The target is a DNA-binding transcriptional regulator of the MerR family, from Gammaproteobacteria.

Target sequence: MLIGELARRTGASPKAIRLYEARKLLPRVPRKGAYRVYGEEHVQQIQVIRQAQVLGFTLTELGSALKADQVEPDWETLLQQLDRKKTAIRNTIRQLEQLELQVDRIGADIRLCLAESANTSQALCEGVARTHMENMPNGHP

Starting binder sequence: DRRRRLRTAGYNLLYALFSFLIAIQRAVEARLNGSPNVEEAERAVERAREEFERAFEDFRRERQ

A model of the two together, with the target as the first chain:
């Protein structure tokens, strides 16, 4: 198939396909006269590359793992890259846990402020709002 | 030939692995956002898991 059909089948632009080829991410492309002729192995490889990019892999990372001149991907390199992604995910989970705690603290302070506002001055409610706006996450003394 | 089959099985396995991970990511996003399609997204995870297991069996067979 020519590059136009390959682009339609994979959803990759012709520019992206040429970039993958330049980065040596694709199997060798035979020619028929002046034209590159792509096969099913190029469809398969591009589909893998695009999914990996959806997962946040860079072309540099894929170049280390997807050695197109070899029969198999470098499974050990891929597993190491997945472990780094797992570590990054764990760190994001920790950050979200801290955000959840801040939401709980803000909510508790607002509920207390509303209950006190029924029976107390508005100065306490104003202090709560100022604290949360000036220091999120809450670190204000 | 055997080399071509092994290459195809290896990249099929990698495609199935990434499809499974993408399906999980979408199901997590649907659940976090309270999306009405959470059940469909979770069924897609199960389908992707089954496809990954088949691709893994094919890959193991070709390496023997």
């Amino acid at each position: 198939m020519l590059i136009g059909e390959l682009a339609r089948r994979t959803g990759a632009s012709p520019k992206a396909i040429r970039l993958y080829e330049a980065r040596k991410l694709l199997p060798r492309v035979p020619r028929k006269g002046a034209y590159r002729v792509y096969g099913e192995e190029h469809v398969q490889q591009i589909q893998v590359i695009r999914q990996a990019q959806v997962l946040g892999f860079t072309l540099t990372e894929l170049g280390s793992a997807l050695k197109a001149d070899q029969v198999e991907p470098d499974w050990e390199t891929l597993l190491q890259q997945l472990d780094r992604k797992k570590t990054a995910i764990r760190n994001t989970i920790r950050q979200l846990e801290q955000l959840e705690l801040q939401v709980d603290r803000i909510g508790a302070d607002i509920r207390l402020c509303l209950a006190e506002s029924a029976n107390t001055s508005q100065a306490l409610c104003e202090g709560v709002a100022r604290t949360h706006m000036e220091n999120m996450p809450n670190g204000h003394p | 030939d055997r080399r071509r089959r092994l290459r195809t099985a290896g990249y099929n396995l990698l495609y199935a692995l990434f499809s499974f991970l993408i399906a999980i990511q979408r199901a997590v996003e649907a659940r976090l956002n309270g999306s009405p399609n959470v059940e469909e997204a979770e069924r897609a995870v199960e389908r992707a898991r089954e496809e990954f297991e088949r691709a893994f069996e094919d890959f193991r067979r070709e390496r023997q």

All structures and effects on binding described here were predicted computationally, not measured.

The first mutant, I22V, was expected to be a stronger binder than the starting design and was carried forward. On the binder's first helix, I22 had packed against target Q51, V54 and L55. Valine, shorter by one carbon, lost Q51 but kept the hydrophobic partners, so it may simply have fitted this spot more comfortably.

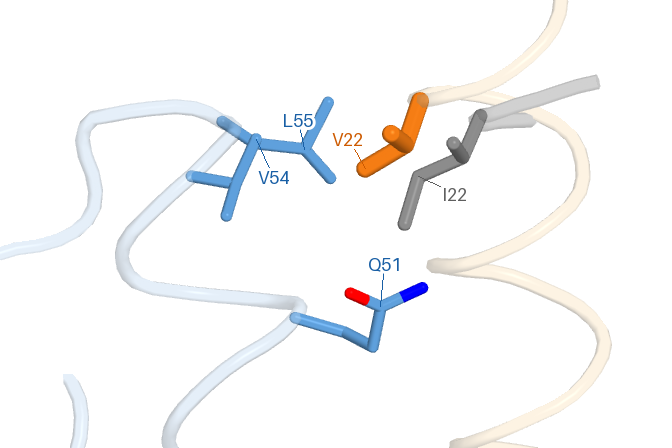
Binder mutation I22V beside target Q51, V54 and L55, with the old side chain in gray, the new one in orange and target residues in blue. Here and below, any dashes link polar atoms that lie close in one sampled model; the discussion ignores those that don't recur across predictions.

L17K was predicted to be strongly deleterious and was discarded. Binder L17 had only grazed target L82, and lysine found no stable partner, while binder F59 picked up target E72. These small changes did not explain so large a drop, though a charge may have been poorly tolerated beside the binder's hydrophobic face.

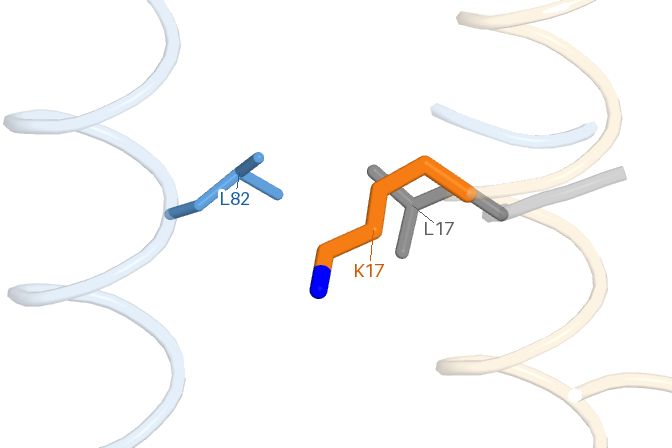
Binder mutation L17K near target L82.

G10A was predicted to be beneficial and joined the best design so far. Glycine had lightly touched target W75, and alanine extended this faint contact to V71, E72 and P73. Elsewhere, binder F59 gained target E72 and binder L14 lost target L78. Alanine favors a helix more than glycine does, so it may have steadied the first helix as well as filling a small gap.

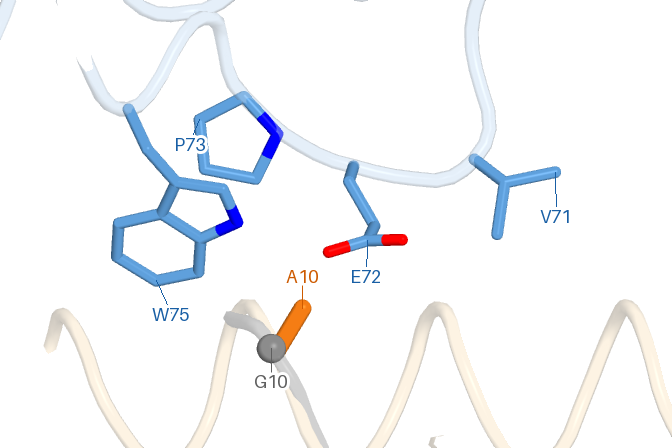
Binder mutation G10A with target V71, E72, P73 and W75.

With R7P+Y11L+S19T, the mutant was expected to be a much weaker binder and was not kept. Binder R7 had hydrogen-bonded to target Q45 and the backbone of A68 and Q70, and packed on V71, whereas proline only rested against E72. Binder Y11 had covered target Q44, Q45, V48 and P73, but leucine retained just Q45. Threonine preserved the hydrogen bond from position 19 to target Q51. The binder shifted, losing the contacts of its R3 and L6 with target V71 and its T8 backbone bond to target Q44. A proline in the helix and the loss of an aromatic ring were both plausible causes.

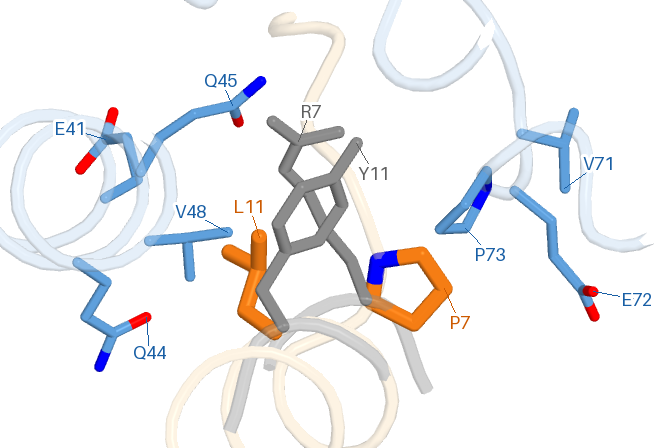
Binder mutations Y11L and R7P with target Q44, Q45, V48, V71, E72 and P73.

Predicted binding was far weaker with F18Y, which was rejected. Binder F18 had sat in a largely hydrophobic pocket formed by target V48, Q51, A52, L55, F57 and L78. With tyrosine, the binder could no longer be placed reliably on the target. The pocket probably had neither room nor a hydrogen-bond partner for the added hydroxyl.

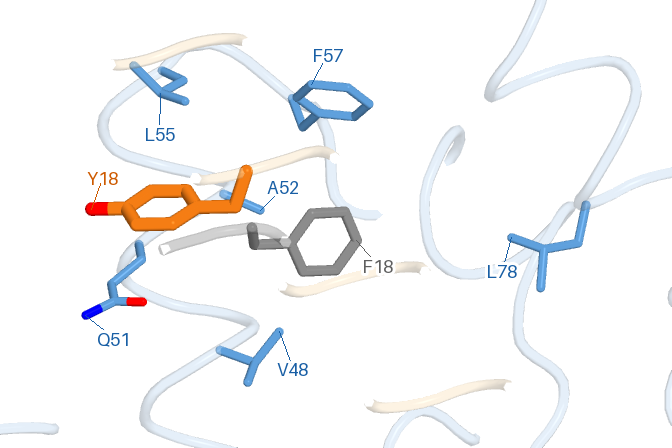
Binder mutation F18Y among target V48, Q51, A52, L55, F57 and L78.

R7I was expected to give a weaker binder and was set aside. Isoleucine still packed on target V71 but could not make arginine's hydrogen bonds to Q45 and the backbone of A68 and Q70. This suggested that the polar tip of binder R7 contributed something that hydrophobic contact could not replace.

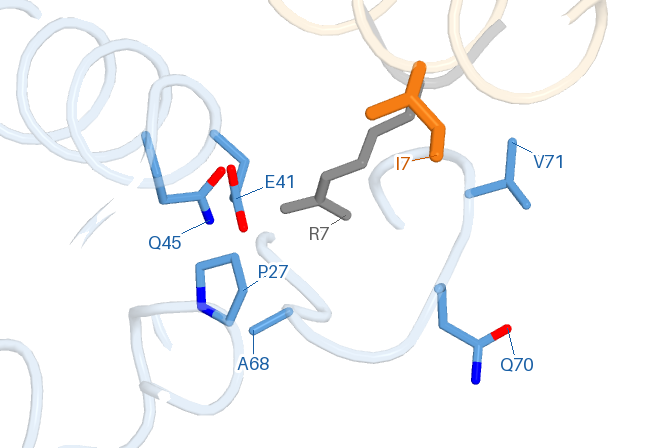
Binder mutation R7I with target Q45, A68, Q70 and V71.

Y15F was predicted to be neutral, so the best design so far kept its tyrosine. Phenylalanine lay against target Q47, V48 and Q51 just as tyrosine had, suggesting that the hydroxyl added little. A new contact between binder L32 and target L96 brought no evident benefit.

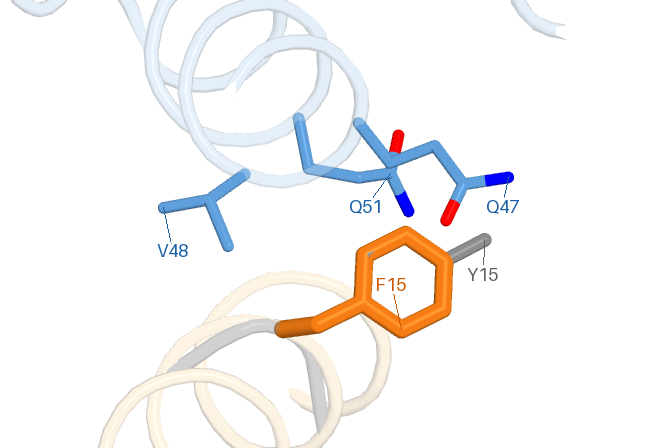
Binder mutation Y15F with target Q47, V48 and Q51.

The combination R3Q+Y15R+L17Q was predicted to be deleterious and was dropped. Glutamine at binder position 3 maintained the contact with target V71, but arginine at 15 held only Q47, giving up V48 and Q51. Glutamine at 17 brushed target W75, while binder L13 and L14 both lost that tryptophan and binder N12 lost its bond to target Q44. Despite some new packing by binder Y11 and L14, the more polar face may have covered the target's hydrophobic surface less well. No single mutation could be blamed.

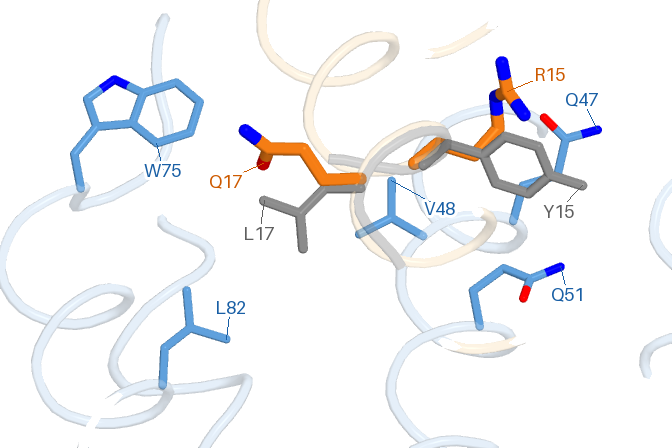
Binder mutations Y15R and L17Q with target Q47, V48, Q51, W75 and L82.

N12K left predicted binding about the same and was not adopted. Binder N12 had hydrogen-bonded to target Q44, which lysine only skimmed. That bond appeared to be dispensable, perhaps because water could satisfy the same polar groups.

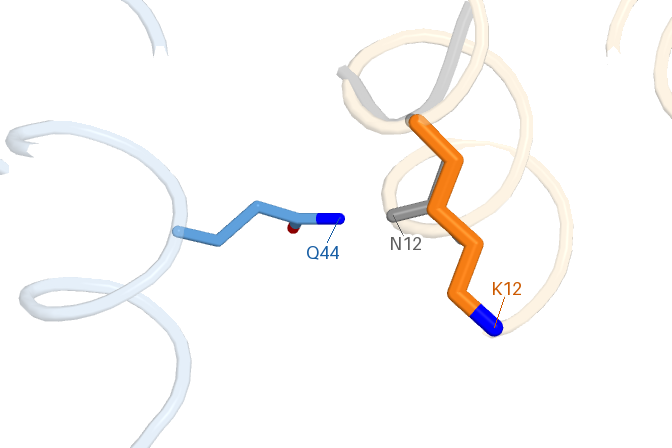
Binder mutation N12K beside target Q44.

The mutant R7Q+L14F+Y15H was expected to be a far weaker binder and went no further. No reliable binding arrangement emerged, so its new contacts could not be read. It had replaced the hydrogen-bonding arginine, the leucine nestled among target V48, P73 and W75, and the tyrosine lying over target Q47, V48 and Q51. Crowding by phenylalanine at binder position 14 was one possibility, but the mutations were not tested separately.

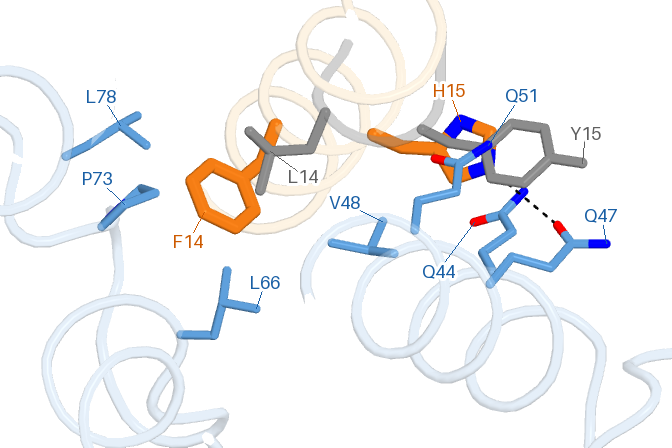
Binder mutations L14F and Y15H with target Q44, Q47, V48, Q51, L66, P73 and L78.

For R26Y the predicted effect was neutral, and the arginine stayed. Binder R26 had been in marginal contact with target V54, and tyrosine made no lasting contact. The position seemed to lie beyond the useful part of the first helix's binding face.

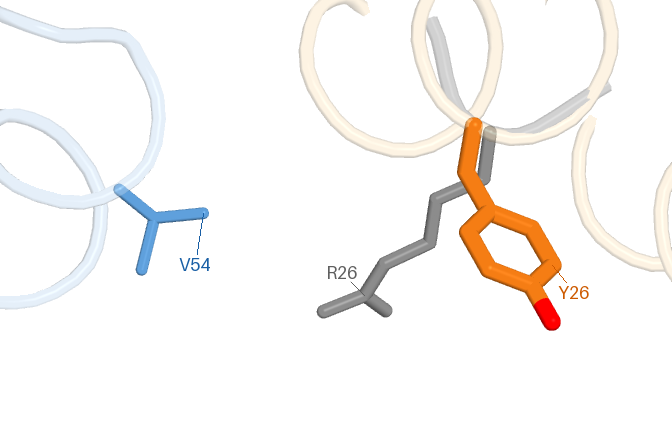
Binder mutation R26Y near target V54.

N12T was predicted to make no real difference and was not carried forward. Threonine reproduced asparagine's hydrogen bond to target Q44. Since lysine had fared similarly without it, binder position 12 looked tolerant of quite different side chains.

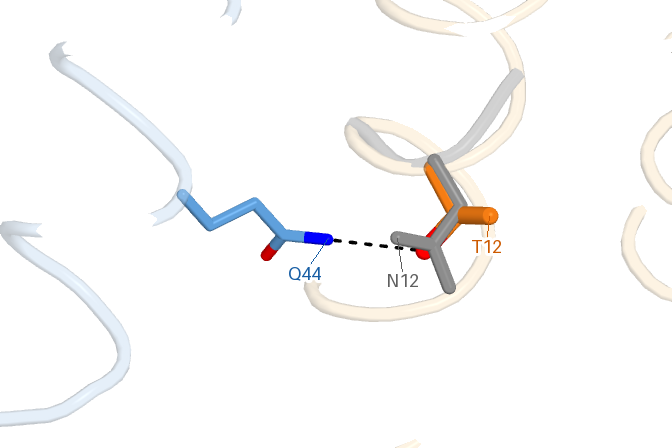
Binder mutation N12T beside target Q44.

N12G+Y15L+F59Y was expected to be a stronger binder and became the best design so far. Glycine gave up the hydrogen bond to target Q44, and leucine kept Q47 and V48 while releasing Q51. On the binder's second helix, tyrosine at 59 preserved phenylalanine's packing against target E72 and W75 and added hydrogen bonds to both. Binder Y11 also gained target E72, and target L78 passed from binder F18 to binder L14. The new hydrogen bonds offered an attractive explanation, but no mutant isolated F59Y.

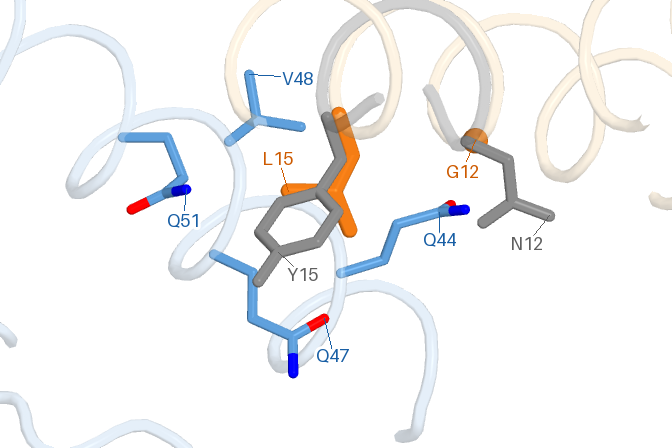
Binder mutations Y15L and N12G with target Q44, Q47, V48 and Q51.

R7L was predicted to be deleterious, and arginine was retained. In this background, binder R7 hydrogen-bonded to target Q45 and packed on V71, and leucine kept only the packing. The result echoed R7I and pointed to the bond with Q45 as a feature worth preserving.

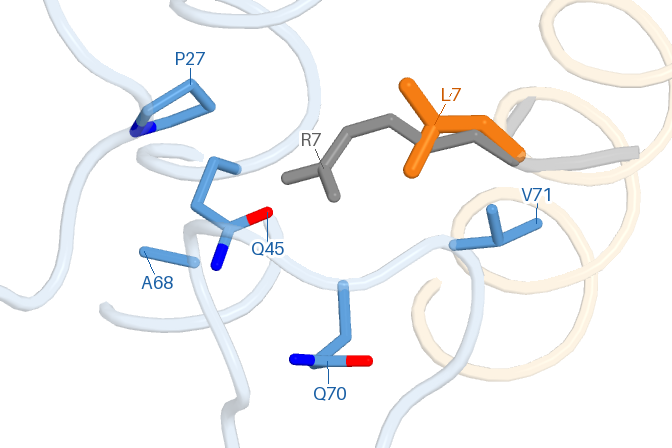
Binder mutation R7L with target Q45, A68, Q70 and V71.

Binding was expected to be essentially unchanged by R49E, which was left out. Neither side chain at this position on the binder's second helix engaged the target, which probably explained why even a charge reversal mattered so little.

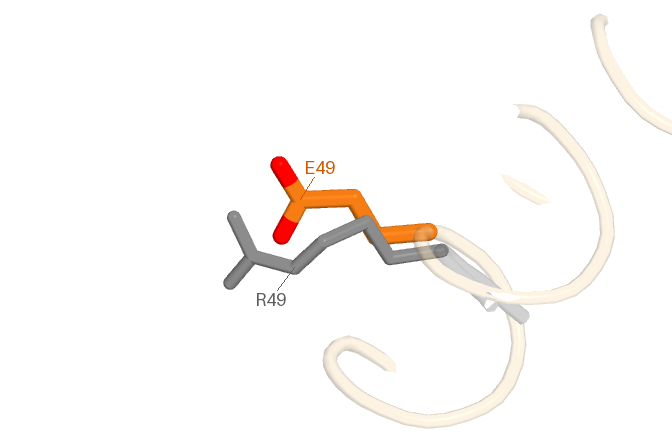
Binder mutation R49E, with no target residue close enough to be drawn.

V22I+Q25L+R60K was expected to make a weaker binder and was discarded. Isoleucine at binder position 22 regained target Q51, as did binder L15. Leucine at 25 lost glutamine's light touch on target V54 and L55, and position 60 stayed clear of the target with either side chain. The outcome agreed with the earlier preference for valine at 22, although the other mutations may have contributed.

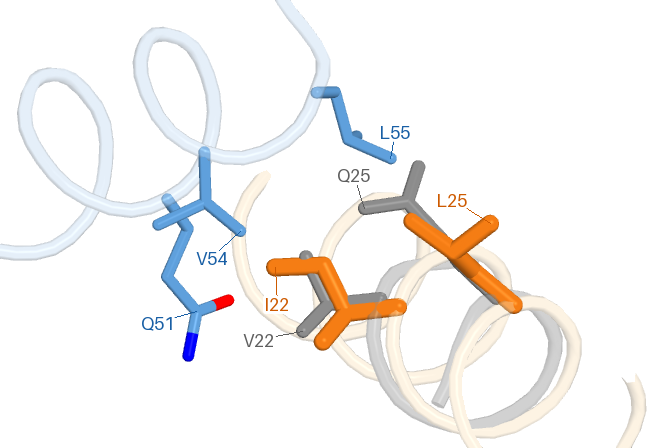
Binder mutations V22I and Q25L with target Q51, V54 and L55.

L32A was predicted to be neutral and was not kept. Neither leucine nor alanine at this position, late in the binder's first helix, held a stable contact with the target, so shortening the side chain apparently cost the interface nothing.

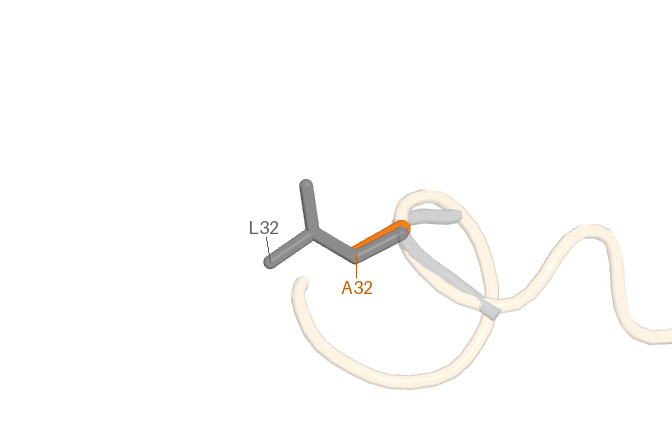
Binder mutation L32A, with no target residue close enough to be drawn.

With S35A+E50R+E51D, predicted binding stayed about level, and the best design so far was unchanged. Position 35 lay in the binder's loop and positions 50 and 51 on its second helix. None engaged the target before or after, consistent with the lack of effect.

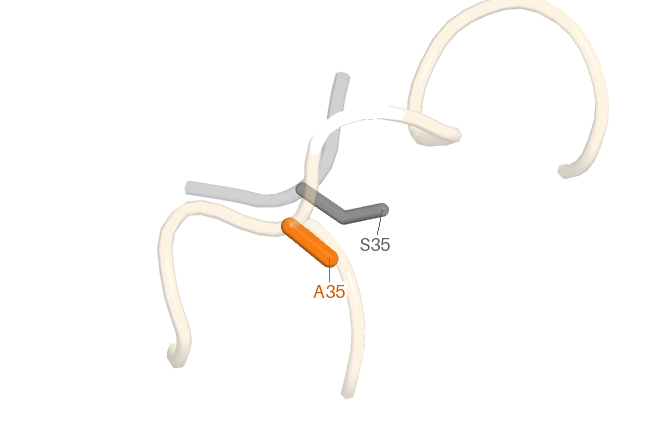
Binder mutation S35A, with no target residue close enough to be drawn.

The best design overall carried G10A+N12G+Y15L+I22V+F59Y. It had a confidently modelled interface and was expected to be a much stronger binder than the starting design.

Final binder sequence: DRRRRLRTAAYGLLLALFSFLVAIQRAVEARLNGSPNVEEAERAVERAREEFERAFEDYRRERQ

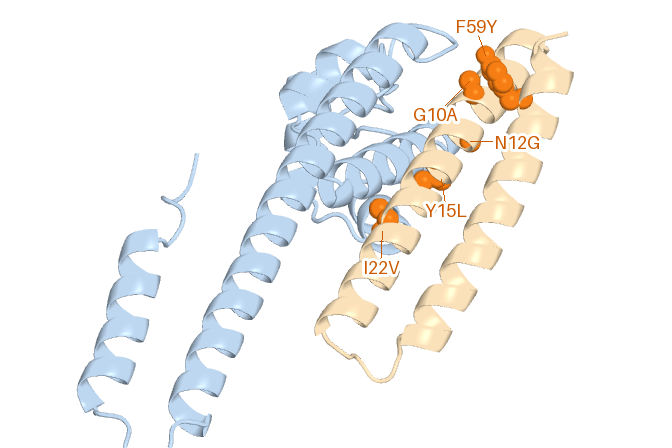
The final complex, with the target in pale blue, the binder in pale orange and side chains that differ from the start as orange spheres.

For this target, the predictions favored a helix with a hydrophobic face. Binder F18 filled the pocket around target V48, A52, L55 and F57, binder L13 and L14 covered target W75, and binder L21 and V22 lay against target L55. Valine was preferred to isoleucine at binder position 22 and alanine to glycine at 10, while 15 accepted an aromatic ring or leucine over target Q47 and V48. Around this core, the favored design had R7 bonding to target Q45, Y11 packed beside it, and S19 bonding to target Q51. From the second helix, Y59 bonded to target E72 and W75 and R63 formed a salt bridge with E72, though neither was changed on its own.

The predictions argued against tyrosine at binder position 18, lysine at 17 and aliphatic replacements for R7. Proline at 7, leucine at 11, phenylalanine at 14 and arginine or histidine at 15 were suspect, but appeared only in combinations. Binder positions 12, 26, 32, 35 and 49 to 51 tolerated the substitutions tried, with little change in predicted binding.